Designing a nanobody against a Treponema immunity-domain protein

The target is an Immunity protein 30 domain-containing protein from Treponema, possibly a single domain of it. The site is a largely helical surface with both charged and hydrophobic side chains.

Target sequence: MNELIKKYIELLFSEGNKNKRDIIINLGLLIEKNTDKENPTDYVQLLPSDLLVVNLSEEEKNYILDELIYFLSKGRNYYDSVIWAIGKSYDEKFIEKALETVIHEKLYVYKDVLQQINFVVDIIKSEKIDELLSTINLMLKFG

Starting nanobody: EVQLVESGGGVVQPGGSLRLSCVASRISSFSMFQAWYRQTPGNQRDWLATILDSGTTSYADSVKGRFTVSRDNAKNTVYLQMNSLRPEDTALYYCRDHMGEYWGQGTLVTVSS

Modelled complex:
């Protein structure tokens, strides 16, 4: 496990760290950079120089994504940023886990969470994602 | 609903300066991941500058040293200070919120003598 990845995750969960949103954004950009894409987005140009040289293994990418899902489940705010970062995996399994967490923690009551979900699910489609979205819509109608 | 409104565009001579503003209408969607782009007719939008919530900034090589992005979180406003303007800076300038995939309507900057 890359030492810098461990440091960023430690900072994400550290009490008193005021820059958690920047950490979440940098982790999302790092995930996207290390997702197999021919044309990296403009966002990758924002990575700090120490992260820019990091090449994630599949295991390291999954570790970061699992930690982001865990962070989402702990009610620590930044919900839209965390969902955005998980979406940068373009991985239906992690997007499904994020949606399951949103349902379980009732995060769908927040408008910015709903907005971010809509952007993420436009990119990746699956039968289970459709079922989870239907569940969210029912919960919004009937409570 | 989030709405981004750019302002501050206009006509300026080469070597001049201009300050653009981008105001978000809804706080809940004003993210920490804001950027400026520009577009000339018949071309794709070009990324210029980005600012994170912490104040960390990044710039395209074409504008580095001439343009400065900044933000006033109390006013939900992002600024682009443009100095040493050149005729090739003539374009429609957009702000973007990367978290919500929102674009503003654009503000026109014309640099001509």
């Amino acid at each position: 496990m890359n030492e810098l990845i461990k440091k960023y995750i430690e900072l994400l969960f550290s009490e008193g760290n005021k820059n958690k949103r920047d950490i979440i954004i940098n982790l999302g950009l790092l995930i996207e950079k290390n997702t197999d894409k021919e044309n990296p987005t403009d966002y990758v140009q924002l990575l700090p120089s120490d992260l820019l040289v990091v090449n994630l293994s599949e295991e390291e990418k999954n570790y970061i994504l699992d930690e982001l899902i865990y962070f989402l489940s702990k009610g620590r705010n930044y919900y839209d940023s965390v969902i955005w970062a998980i979406g940068k995996s373009y991985d239906e399994k992690f997007i499904e886990k994020a949606l399951e967490t949103v349902i379980h923690e009732k995060l769908y009551v927040y408008k910015d969470v709903l907005q971010q979900i809509n952007f993420v699910v436009d990119i990746i489609k699956s039968e289970k994602i459709d079922e989870l979205l239907s569940t969210i819509n029912l919960m919004l109608k009937f409570g | 609903e989030v709405q981004l409104v750019e302002s501050g565009g206009g006509v300026v001579q080469p070597g001049g300066s201009l300050r653009l503003s981008c105001v978000a209408s809804r706080i809940s969607s004003f993210s920490m991941f804001q950027a400026w782009y520009r577009q000339t007719p018949g071309n794709q939008r070009d990324w210029l500058a980005t600012i994170l919530d912490s104040g960390t900034t990044s710039y395209a090589d074409s504008v580095k040293g001439r343009f400065t992005v900044s933000r006033d979180n109390a006013k939900n406003t992002v600024y682009l200070q443009m100095n040493s303007l050149r005729p090739e800076d003539t374009a429609l300038y957009y702000c973007r919120d990367h978290m919500g995939e929102y674009w503003g309507q654009g503000t026109l900057v014309t640099v001509s003598s």

Numbering runs sequentially along each chain, without an antibody numbering scheme. All structures and effects on binding are computed, not measured. Every swap is made in the binder, on the best design so far, called the incumbent.

Q: If we swap leucine 52 to isoleucine and glycine 100 to aspartate, do we lose affinity?

A: Yes, predicted affinity falls. Leu52 in CDR2 rests against target Asp22 and Ile25, while Gly100 in CDR3 grazes target Phe119. The variant has no reliable pose, so the cause is unclear.

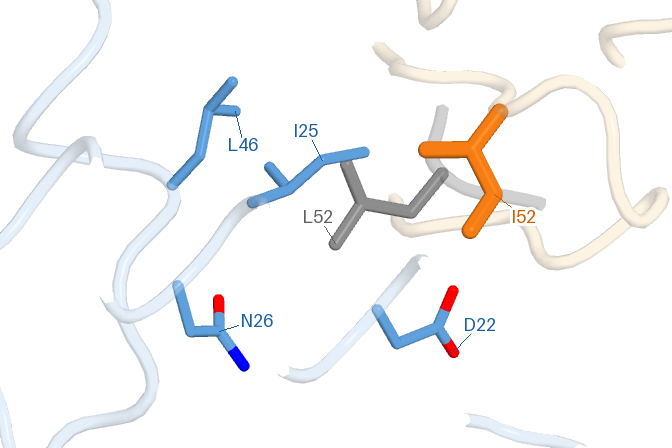
Leucine 52 to isoleucine near target Asp22 and Ile25, with the old side chain gray, the new one orange and target residues blue. Here and below, any dashes link polar atoms that lie close in one sampled model; a bond that most other predictions lack is treated as absent in the text.

Q: Do methionine 32 to valine, phenylalanine 33 to leucine and aspartate 53 to glycine compromise binding?

A: Yes, predicted binding suffers, and the placement is uncertain. In the incumbent, Phe33 in CDR1 lies against target Ile25, Leu29, Leu46 and Trp84. Met32 touches target Arg21, with which Asp53 forms a salt bridge. Smaller side chains may give up these contacts.

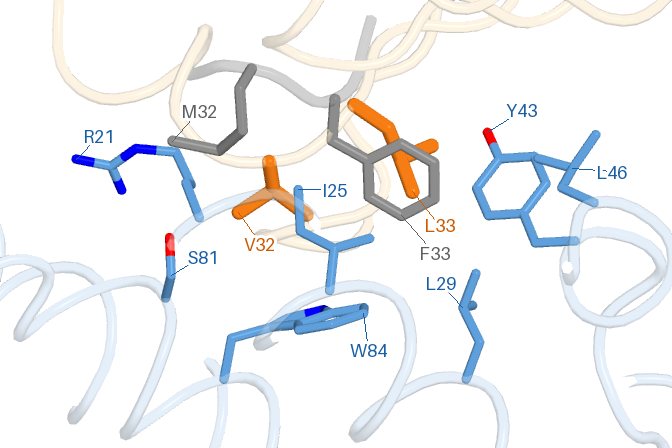
Phenylalanine 33 to leucine and methionine 32 to valine near target Arg21, Ile25 and Trp84.

Q: Do leucine 52 to tyrosine and aspartate 53 to lysine disrupt association?

A: Yes, modelled association is disrupted, with no dependable pose. Lysine would put a positive charge where aspartate pairs with target Arg21, and tyrosine may crowd target Ile25.

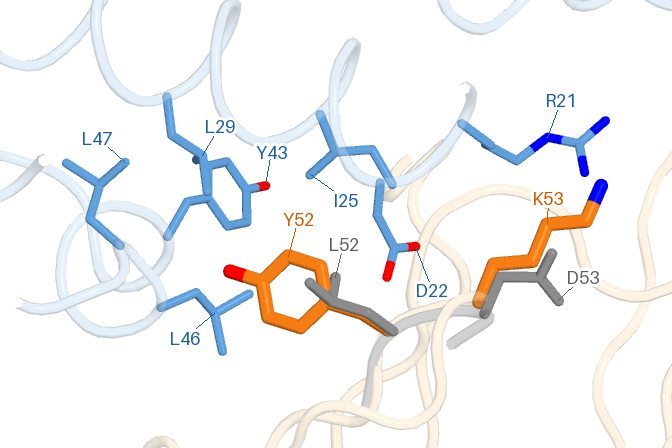
Aspartate 53 to lysine and leucine 52 to tyrosine, laid onto the earlier pose near target Arg21, Asp22 and Ile25.

Q: Is a design with serine 28 to arginine and phenylalanine 33 to isoleucine worth pursuing?

A: No, it is predicted to bind worse and cannot be placed confidently. Ser28 in CDR1 only brushes target Asp80 and Asp112, so losing the Phe33 ring from its hydrophobic patch seems the likelier cause.

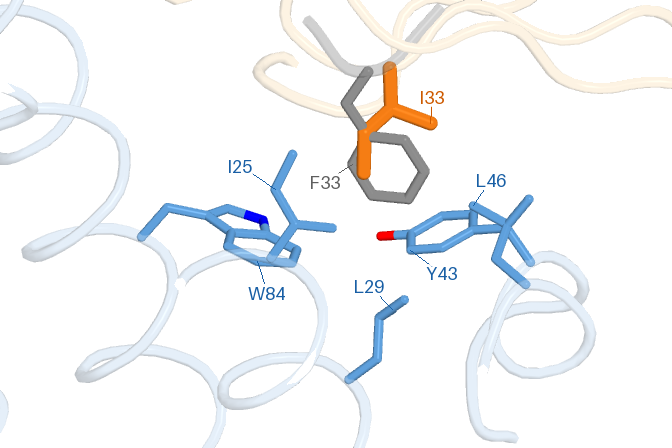
Phenylalanine 33 to isoleucine near target Ile25, Leu29, Leu46 and Trp84.

Q: If we swap leucine 52 to arginine and tyrosine 102 to glutamate, do we lose affinity?

A: No, predicted affinity rises greatly, making this the incumbent. Arg52 keeps leucine's contact with target Ile25 and adds a salt bridge to target Asp22 and a hydrogen bond to target Asn26. Its long stem and charged tip seem suited to this mixed surface. Glu102 in CDR3 gives up tyrosine's contacts with target Gln115 and Phe119. The pose also shifts, bringing binder Met32 onto target Ser81 and Trp84.

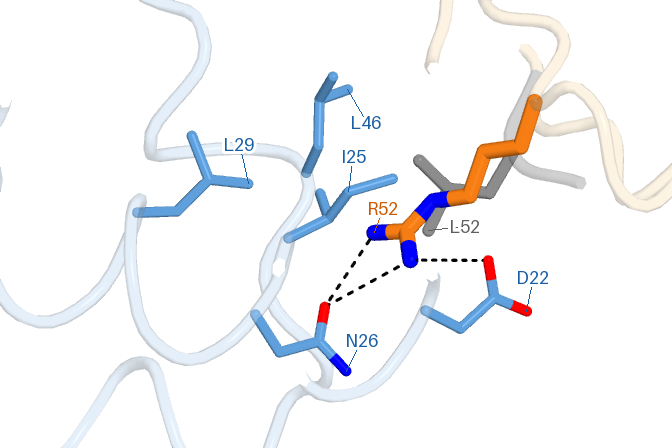
Leucine 52 to arginine near target Asp22, Ile25 and Asn26.

Q: Do serine 28 to lysine, aspartate 53 to tyrosine and threonine 56 to serine compromise binding?

A: Yes, severely in the prediction, which yields no trustworthy pose. Ser28 now hydrogen-bonds to target Gln115 and Asp53 pairs with target Arg21, so either loss could matter. Thr56 scarcely reaches target Asp22.

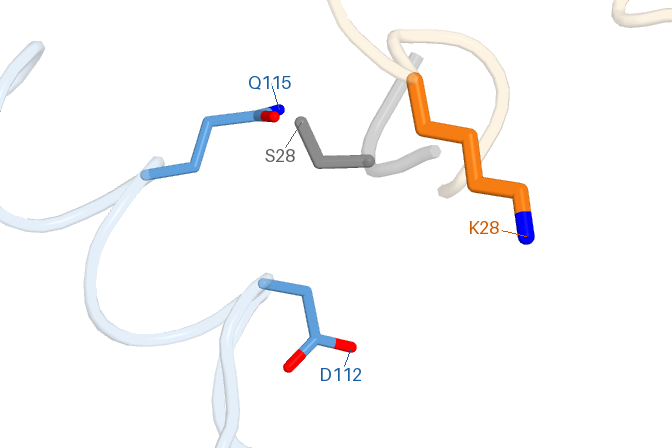
Serine 28 to lysine near target Asp112 and Gln115.

Q: Do methionine 32 to isoleucine and glutamate 102 to tyrosine disrupt association?

A: No, modelled association is promoted, and this becomes the incumbent. The restored Tyr102 meets target Phe119, where glutamate had no lasting contact. As the pose shifts, Ile32 rests on target Arg21 in place of methionine's Ile25, Ser81 and Trp84, and the backbone of binder Arg26 bonds to target Gln115. Improving without the glutamate suggests that Arg52 drove the earlier gain.

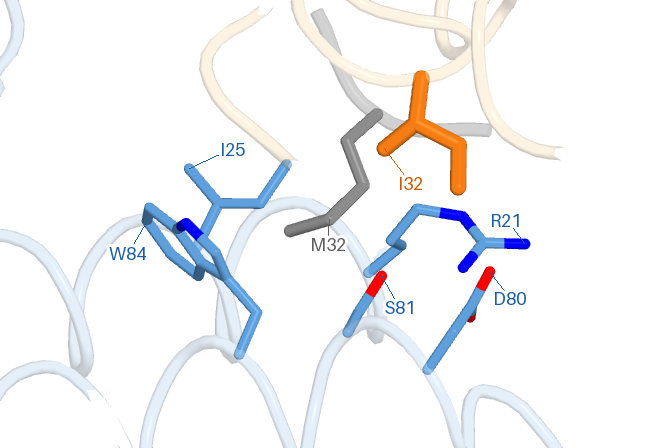
Methionine 32 to isoleucine near target Arg21, Ile25, Ser81 and Trp84.

Q: Is a design with serine 28 to isoleucine, serine 58 to asparagine and histidine 98 to leucine worth pursuing?

A: Yes, it is predicted to bind better and takes over as incumbent. Ile28 loses serine's side-chain bond to target Gln115, keeps the backbone one, and packs against target Lys111, Asp112 and Gln115, probably using their carbon stems. Asn58 skims target Gln45 and Leu46, and Leu98 retains histidine's backbone bond to target Trp84. Position 28 changes its contacts most, but its share of the gain is not isolated.

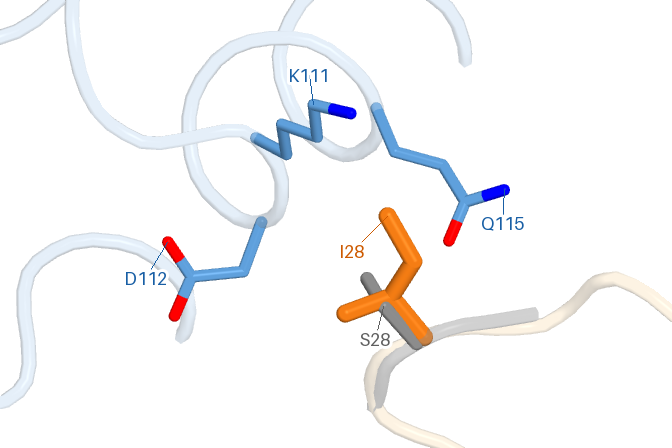
Serine 28 to isoleucine near target Lys111, Asp112 and Gln115.

Q: If we swap phenylalanine 33 to tryptophan and arginine 52 to phenylalanine, do we lose affinity?

A: Yes, predicted affinity falls sharply, and the pose is uncertain. Phenylalanine cannot reproduce Arg52's bonds to target Asp22, Asn26 and the Leu46 backbone. Tryptophan may also be too large for Phe33's patch.

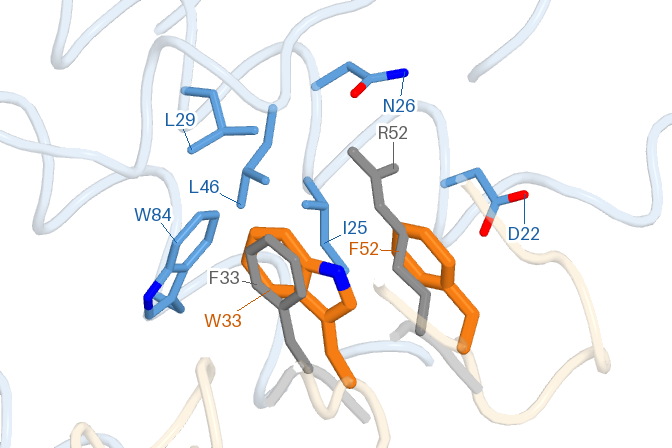
Phenylalanine 33 to tryptophan and arginine 52 to phenylalanine near target Asp22, Ile25, Leu46 and Trp84.

Q: Do isoleucine 28 to serine and glycine 100 to tryptophan compromise binding?

A: Yes, predicted binding weakens. Ser28 retains only glancing contact with target Asp112 and Gln115. Trp100 gains packing on target Gln115 and Gln116, but binder Arg26 loses its bond to Gln115, and binder Glu101 its salt bridge to target Lys88. The added bulk apparently fails to repay these losses.

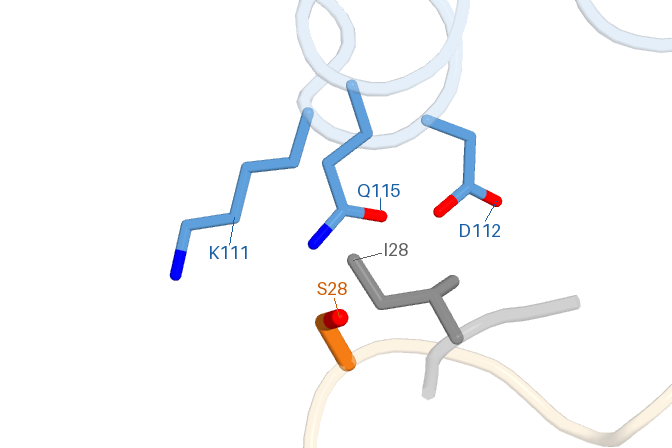
Isoleucine 28 to serine near target Lys111, Asp112 and Gln115, with the old binder laid onto the new pose.

Q: Do isoleucine 28 to asparagine and arginine 52 to isoleucine disrupt association?

A: Yes, modelled association is disrupted. Of Ile28's target partners, Asn28 keeps only Lys111. Ile52 still touches target Ile25 but makes none of arginine's polar bonds, suggesting that packing alone serves this position less well.

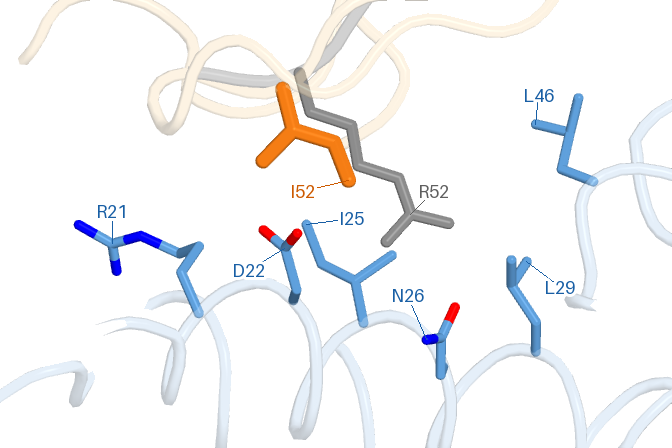
Arginine 52 to isoleucine near target Asp22, Ile25, Asn26 and Leu46.

Q: Is a design with arginine 52 to phenylalanine and arginine 96 to asparagine worth pursuing?

A: No, it is predicted to bind far worse, without a credible pose. Arg96 in CDR3 has no stable target contact, so suspicion falls on losing Arg52's salt bridge and hydrogen bonds, though Arg96 could help shape its loop.

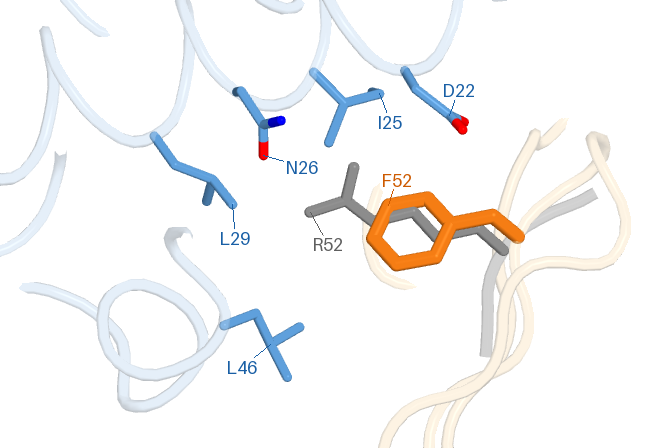
Arginine 52 to phenylalanine near target Asp22, Ile25 and Asn26.

Q: If we swap serine 54 to aspartate and leucine 98 to valine, do we lose affinity?

A: Yes, the predicted loss is large, and the placement unreliable. Ser54 hydrogen-bonds to target Asp22, which would probably repel an aspartate. Leu98 bonds to target Trp84 through its backbone, so the contacts leave valine's effect unexplained.

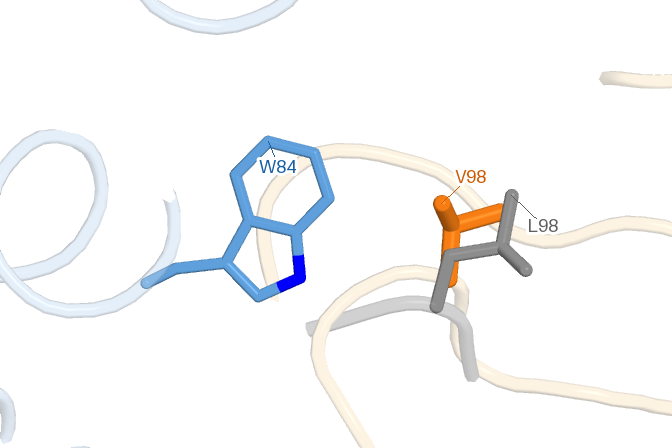
Leucine 98 to valine near target Trp84.

Q: Do phenylalanine 33 to arginine and threonine 50 to aspartate compromise binding?

A: Yes, predicted binding suffers heavily, and no convincing pose emerges. Both original residues lie against target Leu46, and burying charges on this hydrophobic patch is likely to be costly.

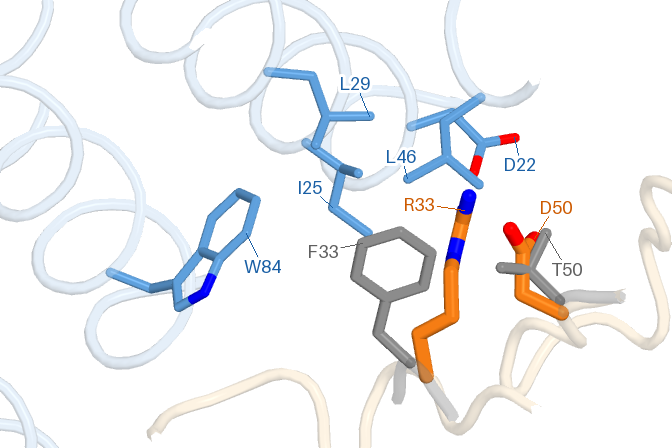
Phenylalanine 33 to arginine and threonine 50 to aspartate, laid onto the earlier pose near target Ile25, Leu46 and Trp84.

Q: Do isoleucine 32 to tyrosine and serine 54 to arginine disrupt association?

A: Yes, modelled association weakens. Tyr32 keeps the contact with target Arg21, but Arg54 merely grazes target Asn19 and loses serine's bond to target Asp22. An opposite charge does not guarantee a salt bridge. Binder Ile28 also loses packing on target Asp112 and Gln115.

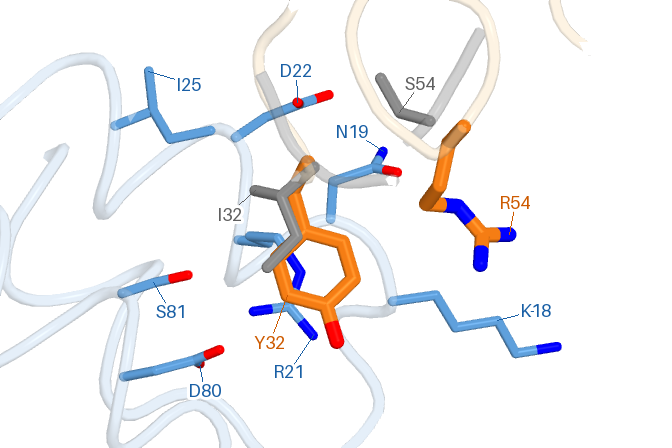
Isoleucine 32 to tyrosine and serine 54 to arginine near target Asn19, Arg21 and Asp22.

Q: Is a design with phenylalanine 33 to aspartate, aspartate 97 to glutamate and tyrosine 102 to phenylalanine worth pursuing?

A: No, it is predicted to bind far worse. Asp33 abandons the hydrophobic patch and sits near the like charge of target Asp22, the probable cause. Position 97 still has no steady partner, and Phe102 still meets target Phe119. Binder Ile28 also slips off target Lys111 and Asp112.

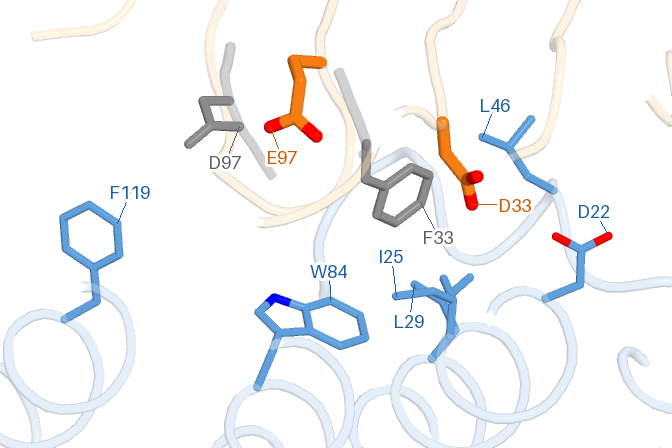
Phenylalanine 33 to aspartate and aspartate 97 to glutamate, with target Asp22, Ile25, Trp84 and Phe119.

Q: If we swap isoleucine 28 to alanine and serine 54 to glycine, do we lose affinity?

A: Yes, predicted affinity drops steeply. Ala28 keeps contact with target Lys111 and Asp112 and the backbone bond to target Gln115, but no longer packs on Gln115. Gly54 loses the bond to target Asp22. These modest changes do not fully explain so large a drop.

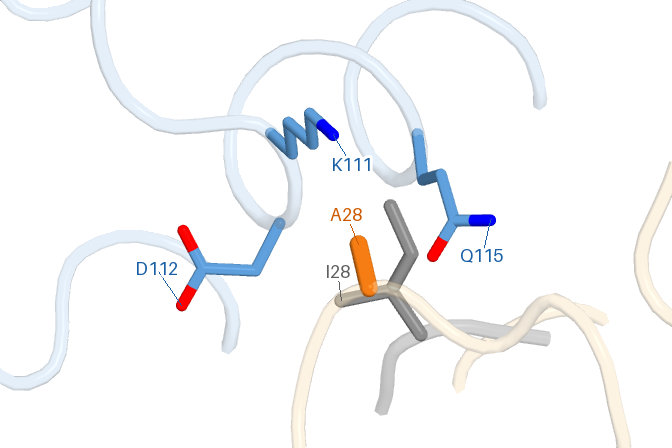
Isoleucine 28 to alanine near target Lys111, Asp112 and Gln115.

The best design differs from the start by carrying Ile28, Ile32, Arg52, Asn58 and Leu98. It is predicted to bind far better than the start, with moderate confidence in its interface.

Final nanobody: EVQLVESGGGVVQPGGSLRLSCVASRIISFSIFQAWYRQTPGNQRDWLATIRDSGTTNYADSVKGRFTVSRDNAKNTVYLQMNSLRPEDTALYYCRDLMGEYWGQGTLVTVSS

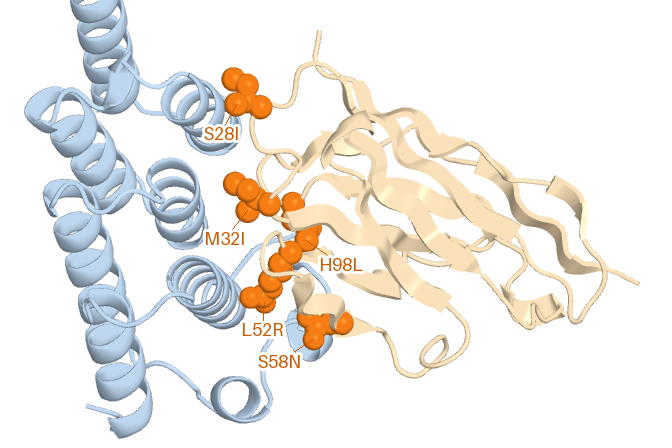
The final complex, with the target pale blue, the binder pale orange and side chains that differ from the start as orange spheres.

Because swaps always come in groups, preferences at single positions are inferences. The predictions favor binder Phe33 on the hydrophobic patch of target Ile25, Leu29, Leu46 and Trp84, and binder Arg52 reaching across target Ile25 to Asp22 and Asn26. Beside it, they favor an acid at 53 for target Arg21 and a small hydrogen-bond donor, serine, at 54 for target Asp22. They also favor isoleucine at 28 against target Lys111, Asp112 and Gln115, isoleucine at 32 against target Arg21, and an aromatic ring at 102 against target Phe119. They argue against charging or resizing position 33, replacing Arg52 with a purely hydrophobic residue, shrinking Ile28, and placing further acids near target Asp22.